Biochemist: How does a nanobody grip a helical surface where small hydrophobic side chains lie among charged ones, many of them acidic? The target is a DUF4164 domain-containing protein from Labrys, possibly just one domain of it.

The target sequence is: MTQPISSQDLLTRRLRLVAGLSALNEQALKLTQVIAGVDMEVLRLELALKQAPAEGELARELRCDLQAMRESADVTAGRQRECAGRIETAEQEIEELDRLLRQAVEREGRAP

The starting nanobody is: QVQLVESGGGLVQPGGSLRLSCAASGFTFSDSRMNWVRQPPGKGLEWVSDISPDGSDTTYADSVEGRFTIIRDNDKKMVYLQMTSLKTEDTAVYYCARGGSRLVAFIVIQALGYEGQGTQVTVSS

This is the structural model for those sequences.
Amino acid sequence: MTQPISSQDLLTRRLRLVAGLSALNEQALKLTQVIAGVDMEVLRLELALKQAPAEGELARELRCDLQAMRESADVTAGRQRECAGRIETAEQEIEELDRLLRQAVEREGRAP
Amino acid sequence: QVQLVESGGGLVQPGGSLRLSCAASGFTFSDSRMNWVRQPPGKGLEWVSDISPDGSDTTYADSVEGRFTIIRDNDKKMVYLQMTSLKTEDTAVYYCARGGSRLVAFIVIQALGYEGQGTQVTVSS
């Protein structure tokens, strides 16, 4: 039988998870800002393409830029989903640690 | 699959020279305006230079004009940045990116830069 995890060990682990969750939330905000920028640039590029001659270097450049924005959106959306999953997991693990911590504090405060 | 791989960075003394290379694949390189962008330590992205799809039109940031030259080779799908008279202020991670605007180039780097690309240039005594 192993020793139960101490409240001090659980608190240390919780601090690490909270710091990690803070970093994940910051990353999620940055990814949202990137997607907002992509959305605005797609609109600008689509309008510019409508006004450009249908053939020529300008139209080809604009289509390349639109492709770049679509690829950037796909990559960023994937990172958003991964980040959201990591946030959800961290939040669930903090909830479990808080349950274990309450049990450890009660156990450690009991008279033998 | 779009890839841009930068190389050629290193440690150099002030006044020295370096040539950065960028190998491109996965898009129509000859239709794309190409950019060099750098990120100094602890700072945001700073646009450096661009070159038109056929190579005929080049522009430079004021801080590098006269010292840096952007070159492309469409047959090899390569972009280069020839840097001379290097200063400590040129210390940065250097990225290449496609884009007809600085915003497109910055977005491309931000989306791909989460994977740790770029080439480090350090100018130090």

Structural biologist: It has to cover the greasy patches without stranding charges away from water. The structures here, and every verdict on whether binding rises, falls or holds, are computed rather than measured. Each variant is compared with its parent, the best design up to that point.

Biochemist: Binder Val108 only grazes target Ala68, Met69 and Ser72. Rate Val108Tyr as positive, negative or null for affinity.

Structural biologist: Positive, by prediction, and this variant becomes the parent. Tyr108 rests against target Ala68, and binder Ile107 gains contact with target Glu41, although binder Asp31 and Pro53 let go of target Arg60 and Glu57, respectively. The larger side chain probably reaches a surface that valine is too short to cover.

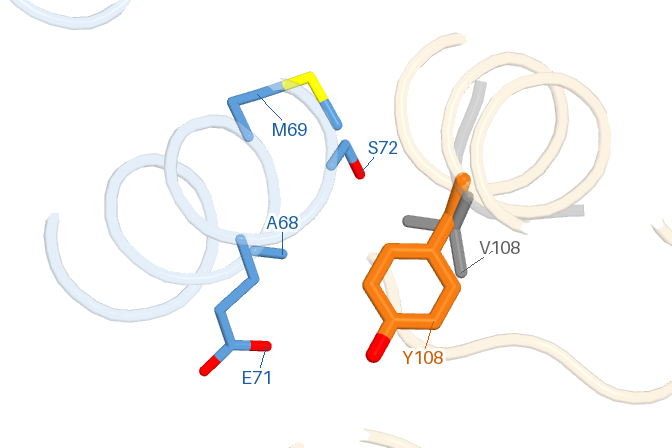
Val108Tyr, with the old side chain in gray, the new one in orange, and target Ala68, Met69, Glu71 and Ser72 in blue. In every panel, a dashed line is a polar contact in that particular model; the text goes by what most predictions agree on, which may be fewer bonds.

Biochemist: Binder Arg33 forms a salt bridge with target Glu61. Sort Arg33Tyr: stronger binder, weaker binder or no change?

Structural biologist: A much weaker binder, as modelled, with no reliable placement on the target. Tyrosine has no positive charge to offer the carboxylate, so the missing salt bridge is the likely cause.

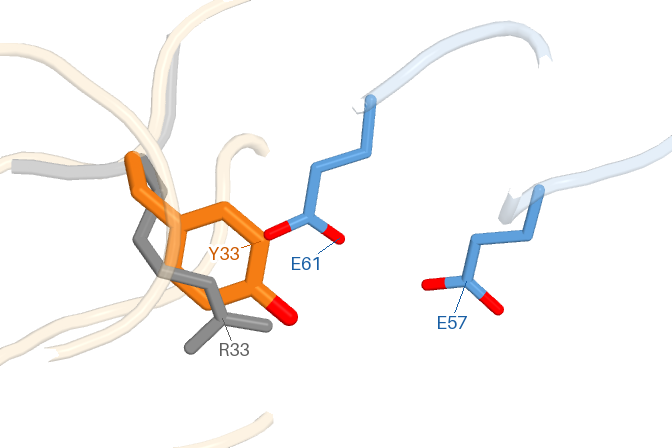
Arg33Tyr, laid onto the parent's pose, with target Glu57 and Glu61.

Biochemist: Binder Phe27 brushes target Glu71, while binder Leu112 lies against target Val75 and has a backbone hydrogen bond to target Arg79. Is Phe27His/Leu112Glu predicted to be the better binder?

Structural biologist: No, predicted far worse. His27 has no lasting contact, and Glu112 only skims Val75 and Arg79. Binder Asp54 also ends up near the like charge of target Glu57. A carboxylate is probably a poor cover for valine, but either mutation could contribute.

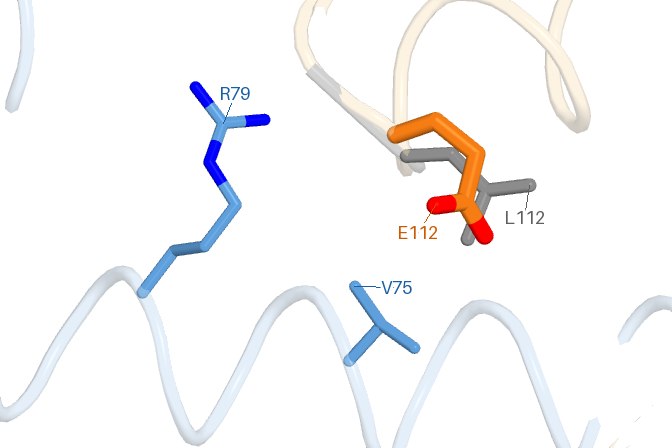
Leu112Glu with target Val75 and Arg79.

Biochemist: Binder Ile107 touches target Val38, Glu41 and Met69, and its neighbour Tyr108 covers target Ala68. How would you rate Ile107Asn/Tyr108Gly?

Structural biologist: Strongly negative for predicted affinity, and no dependable complex emerges. A polar amide and a glycine together strip away much of the loop's nonpolar surface, which plausibly removes its hold on the helices.

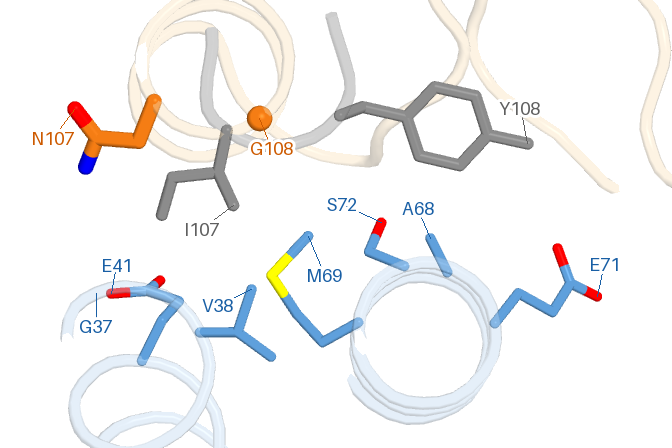
Ile107Asn/Tyr108Gly, laid onto the parent's pose, with target Val38, Glu41, Ala68 and Met69 among the residues drawn.

Biochemist: Binder Gly99 makes glancing contact with target Asp65. Which bin for Gly99Gln: stronger, weaker or unchanged?

Structural biologist: Far weaker, in the prediction. The bound arrangement is too uncertain to read contacts from. The loop may lack room for a long side chain here, or need a backbone shape that glycine adopts easily.

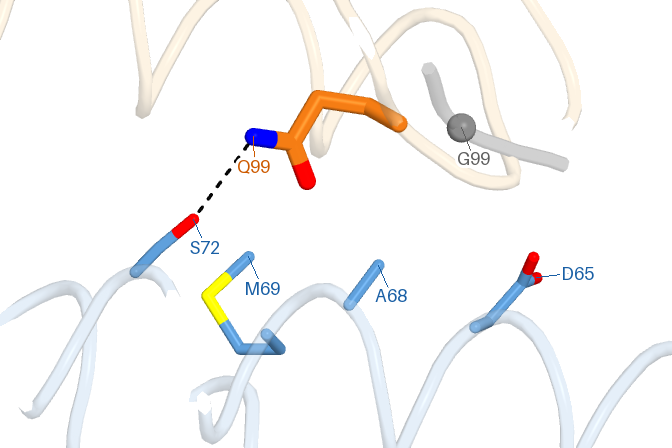
Gly99Gln with target Asp65, Ala68, Met69 and Ser72.

Biochemist: Back to binder Phe27, at the fringe of target Glu71. Does Phe27Lys come out as the better binder?

Structural biologist: No, predicted worse. Lysine finds no stable partner, despite the nearby acid. The contacts explain little, though phenylalanine may help support the nanobody's own loop.

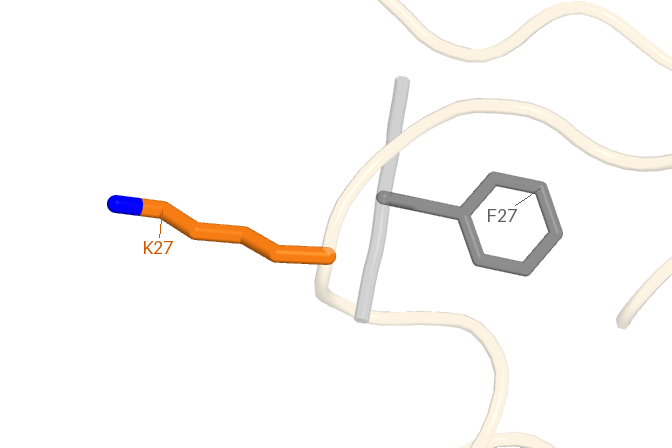
Phe27Lys, with the parent laid onto the variant's pose and no target residue close enough to draw.

Biochemist: Binder Ala111 sits on target Ser72, and binder Leu112 engages target Val75 and Arg79. Is Ala111His/Leu112Ser positive, negative or null?

Structural biologist: Negative, by a wide computed margin. His111 meets target Val34, while Ser112 moves to Ser72 and gives up both of leucine's partners. Binder Ile107 loses target Glu41, and restoring the salt bridge from binder Asp31 to target Arg60 does not compensate. The loop seems to be reseated, though neither mutation can be blamed alone.

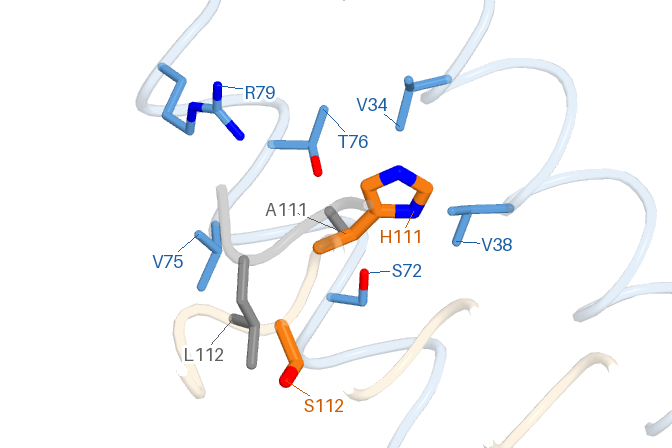
Ala111His/Leu112Ser with target Val34, Val38, Ser72, Val75, Thr76 and Arg79.

Biochemist: Tyr108Phe removes the hydroxyl from the binder ring that lies on target Ala68. Where do you sort it?

Structural biologist: With the much weaker binders, by prediction, and it has no trustworthy docked position. A ring alone is apparently insufficient. Tyr108 shows no hydrogen bond to the target, so the contacts do not explain why its hydroxyl matters.

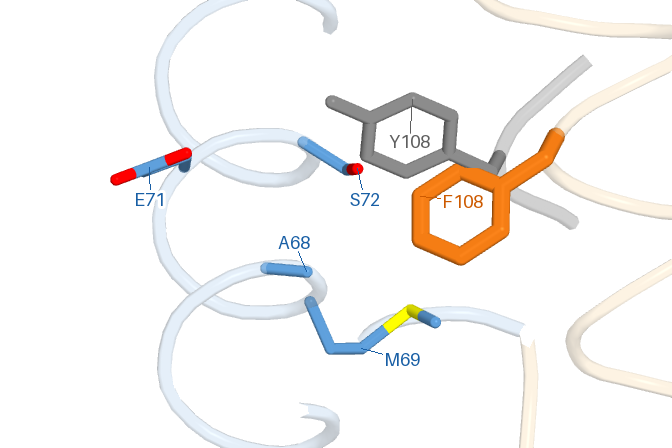
Tyr108Phe with target Ala68, Met69, Glu71 and Ser72.

Biochemist: Tyr108Asp replaces that same ring on target Ala68 with a short acid. Is it expected to bind better?

Structural biologist: No, predicted worse. Asp108 scarcely reaches target Ala68 and Ser72, so lost packing is a plausible cost. Yet it fares less badly than phenylalanine, so size cannot be the whole story.

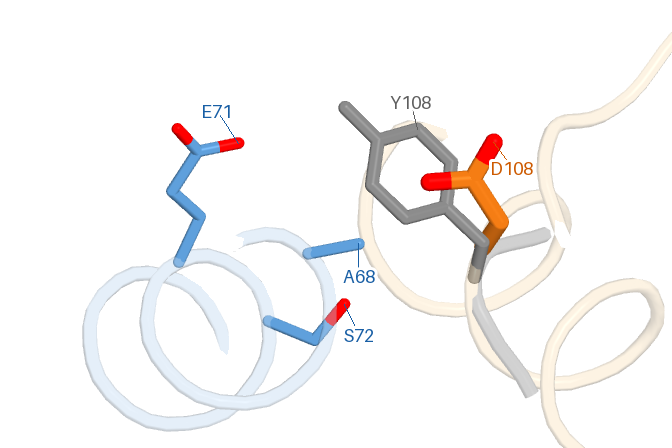
Tyr108Asp with target Ala68, Glu71 and Ser72.

Biochemist: Binder Leu112 still has its contact with target Val75 and its backbone bond to target Arg79. Rate Leu112Ala.

Structural biologist: Negative for modelled affinity. Alanine only brushes those residues. In this parent, leucine's bulk may help hold that stretch of backbone against the helix.

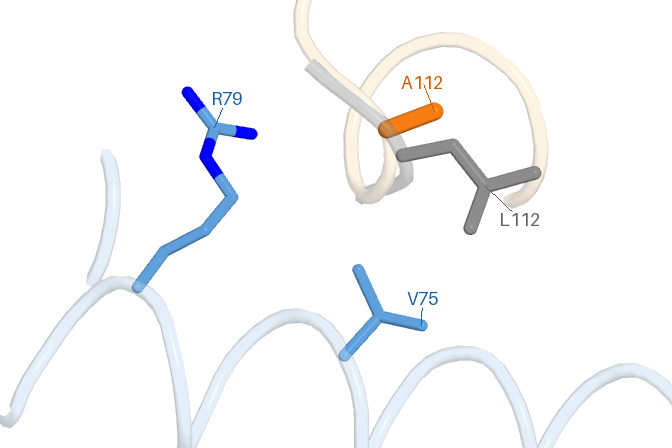
Leu112Ala with target Val75 and Arg79.

Biochemist: Binder Arg98 lies across target Ala68 and pairs with target Glu71. Arg98His/Leu112Lys changes both it and the leucine at target Val75 and Arg79. Stronger, weaker or no change?

Structural biologist: Much weaker, as computed. His98 keeps Ala68 but loses the salt bridge, and Lys112 pairs with Glu71 instead, abandoning Val75 and Arg79. Binder Tyr108 also comes off Ala68. The replacement ion pair apparently cannot make up for these losses, though the two mutations' effects are entangled.

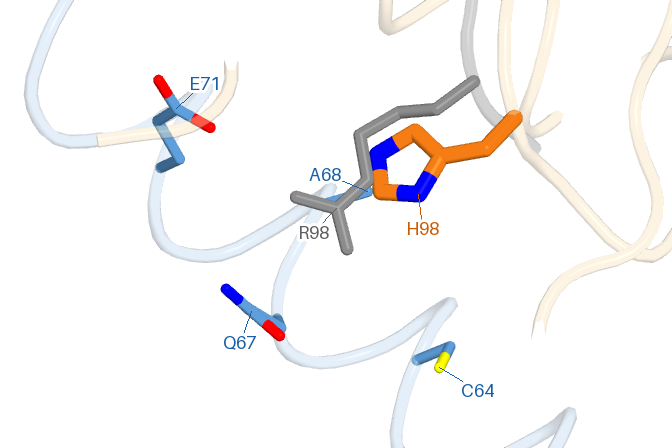
Arg98His with target Cys64, Gln67, Ala68 and Glu71.

Biochemist: Binder Ser32 has no consistent partner, and binder Ile107 meets target Val38, Glu41 and Met69. Is Ser32Asn/Ile107Leu the better binder here?

Structural biologist: Yes, predicted better, and both mutations join Tyr108 in the new parent. Asn32 reaches target Cys64. Leu107 keeps isoleucine's partners and adds target Gly37, while binder Gln110 settles against target Val34. Leucine branches farther from the backbone, which may suit the shallow surface at a glycine, but the gain could come from either mutation or both.

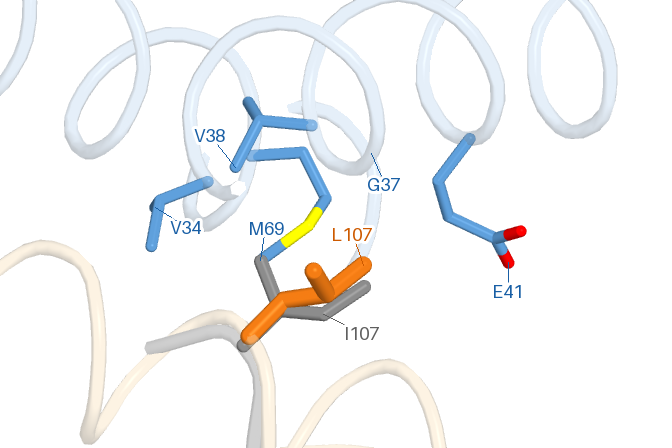
Ile107Leu with target Val34, Gly37, Val38, Glu41 and Met69.

Biochemist: In this parent, binder Leu112 rests on target Val75. How does Leu112Ala rate in this setting?

Structural biologist: Null, according to the prediction, so leucine stays. Alanine again only grazes target Val75 and Arg79. This parent's backbone bonds to Arg79 involve binder Gln110, Ala111 and Gly113, which may make it less dependent on Leu112 than the previous one.

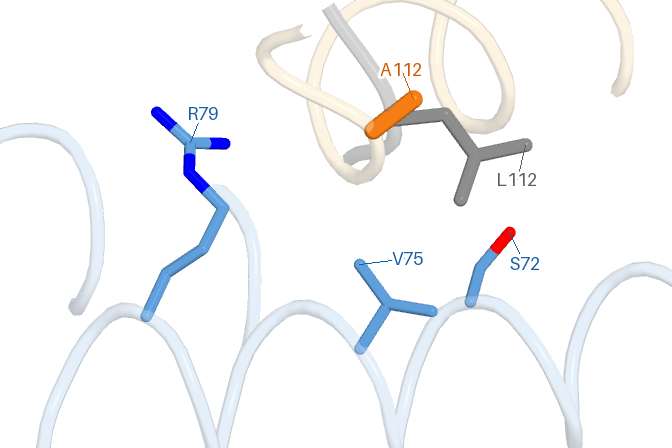
Leu112Ala with target Ser72, Val75 and Arg79.

Biochemist: Binder Arg98 still touches target Ala68 and bridges to target Glu71. Which bin takes Arg98Lys?

Structural biologist: No change in expected binding, and the parent keeps arginine. Lysine preserves both interactions, suggesting that a long chain ending in a positive charge is enough. Histidine, shorter and mostly neutral, does not meet that description.

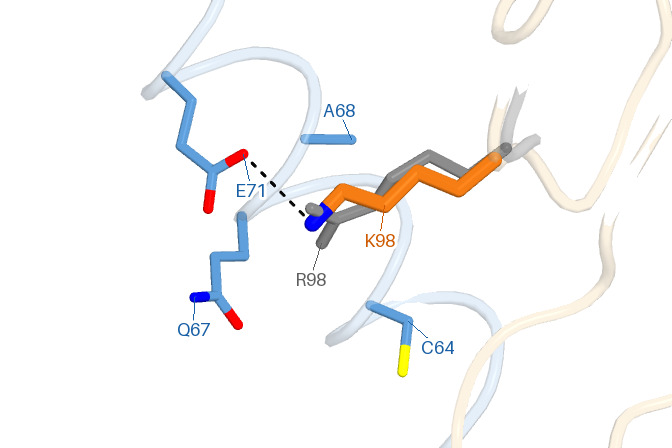
Arg98Lys with target Cys64, Gln67, Ala68 and Glu71.

Biochemist: Binder Gly99 lightly touches target Asp65, and binder Tyr114 has no persistent target contact. Is Gly99Lys/Tyr114Phe predicted to improve on the parent?

Structural biologist: No, predicted far worse. Lys99 takes up target Ala68, binder Arg98 loses both that residue and target Glu71, and binder Asn32 leaves target Cys64. Phe114 remains unengaged. Crowding at position 99 would fit the glutamine result too, although an effect of Tyr114Phe cannot be excluded.

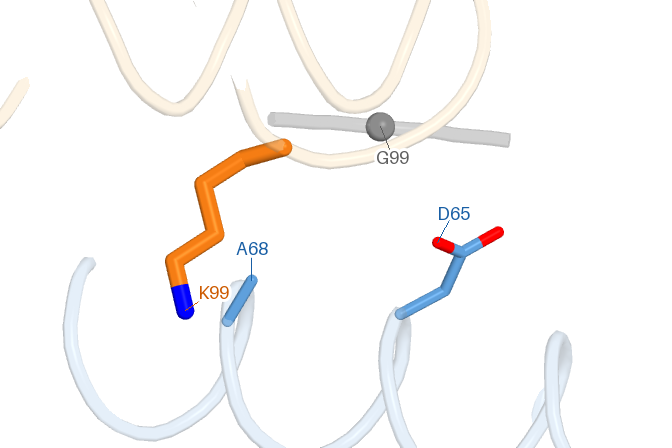
Gly99Lys with target Asp65 and Ala68.

Biochemist: Leu112Tyr puts a ring where the binder's leucine meets target Val75. Positive, negative or null?

Structural biologist: Null for predicted affinity, so the parent stands. Tyr112 keeps Val75 and adds target Ser72. In this parent the position seems tolerant of size, and the added contact brings no evident benefit.

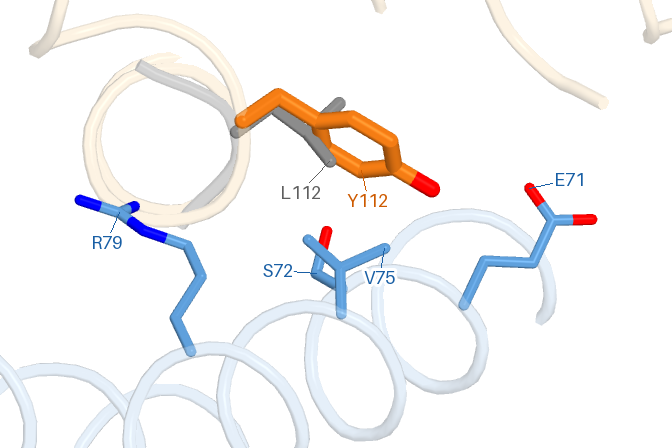
Leu112Tyr with target Glu71, Ser72, Val75 and Arg79.

Biochemist: Which design ranks best overall?

Structural biologist: Ser32Asn/Ile107Leu/Val108Tyr, which is predicted to bind far better than the start and has a confidently modelled interface.

Its sequence is: QVQLVESGGGLVQPGGSLRLSCAASGFTFSDNRMNWVRQPPGKGLEWVSDISPDGSDTTYADSVEGRFTIIRDNDKKMVYLQMTSLKTEDTAVYYCARGGSRLVAFLYIQALGYEGQGTQVTVSS

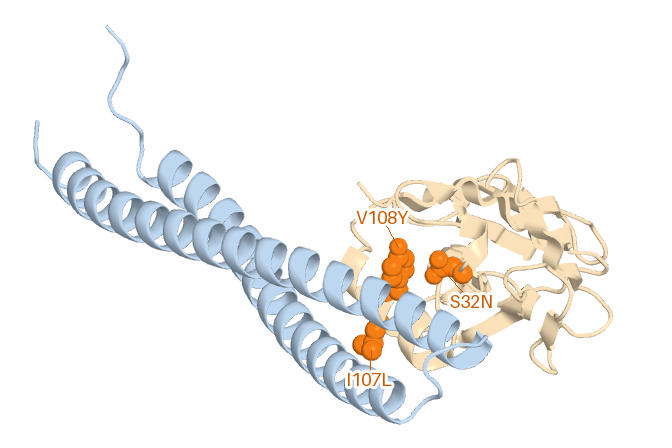
The whole final complex, with the target in pale blue, the binder in pale orange, and the side chains that differ from the start as orange spheres.

Biochemist: So what does this target want from a binder?

Structural biologist: The predictions favor a largely hydrophobic loop supported by well-placed positive charges. Binder Leu103, Val104 and Leu107 cover the patch around target Gly37, Val38, Glu41 and Met69. Beside them, binder position 108 lies over target Ala68 and Met69, and tyrosine outranks every alternative tried. Binder Arg33 pairs with target Glu61, and either arginine or lysine at binder position 98 pairs with target Glu71. Binder Asn32 adds contact with target Cys64, though its contribution is not separated from that of Leu107.

They also favor keeping binder Gly99, next to the backbone bond from binder Gly100 to target Asp65, and preserving the backbone bonds to target Arg79. Leucine at binder position 112 is a dependable cover for target Val75, with alanine or tyrosine comparable in the best design.

They argue against removing either salt bridge, putting a long side chain at binder position 99, stripping the nonpolar surface from 107 and 108, or replacing Phe27. Charged or small polar residues at 112 also look unpromising, though that evidence comes only from paired mutations.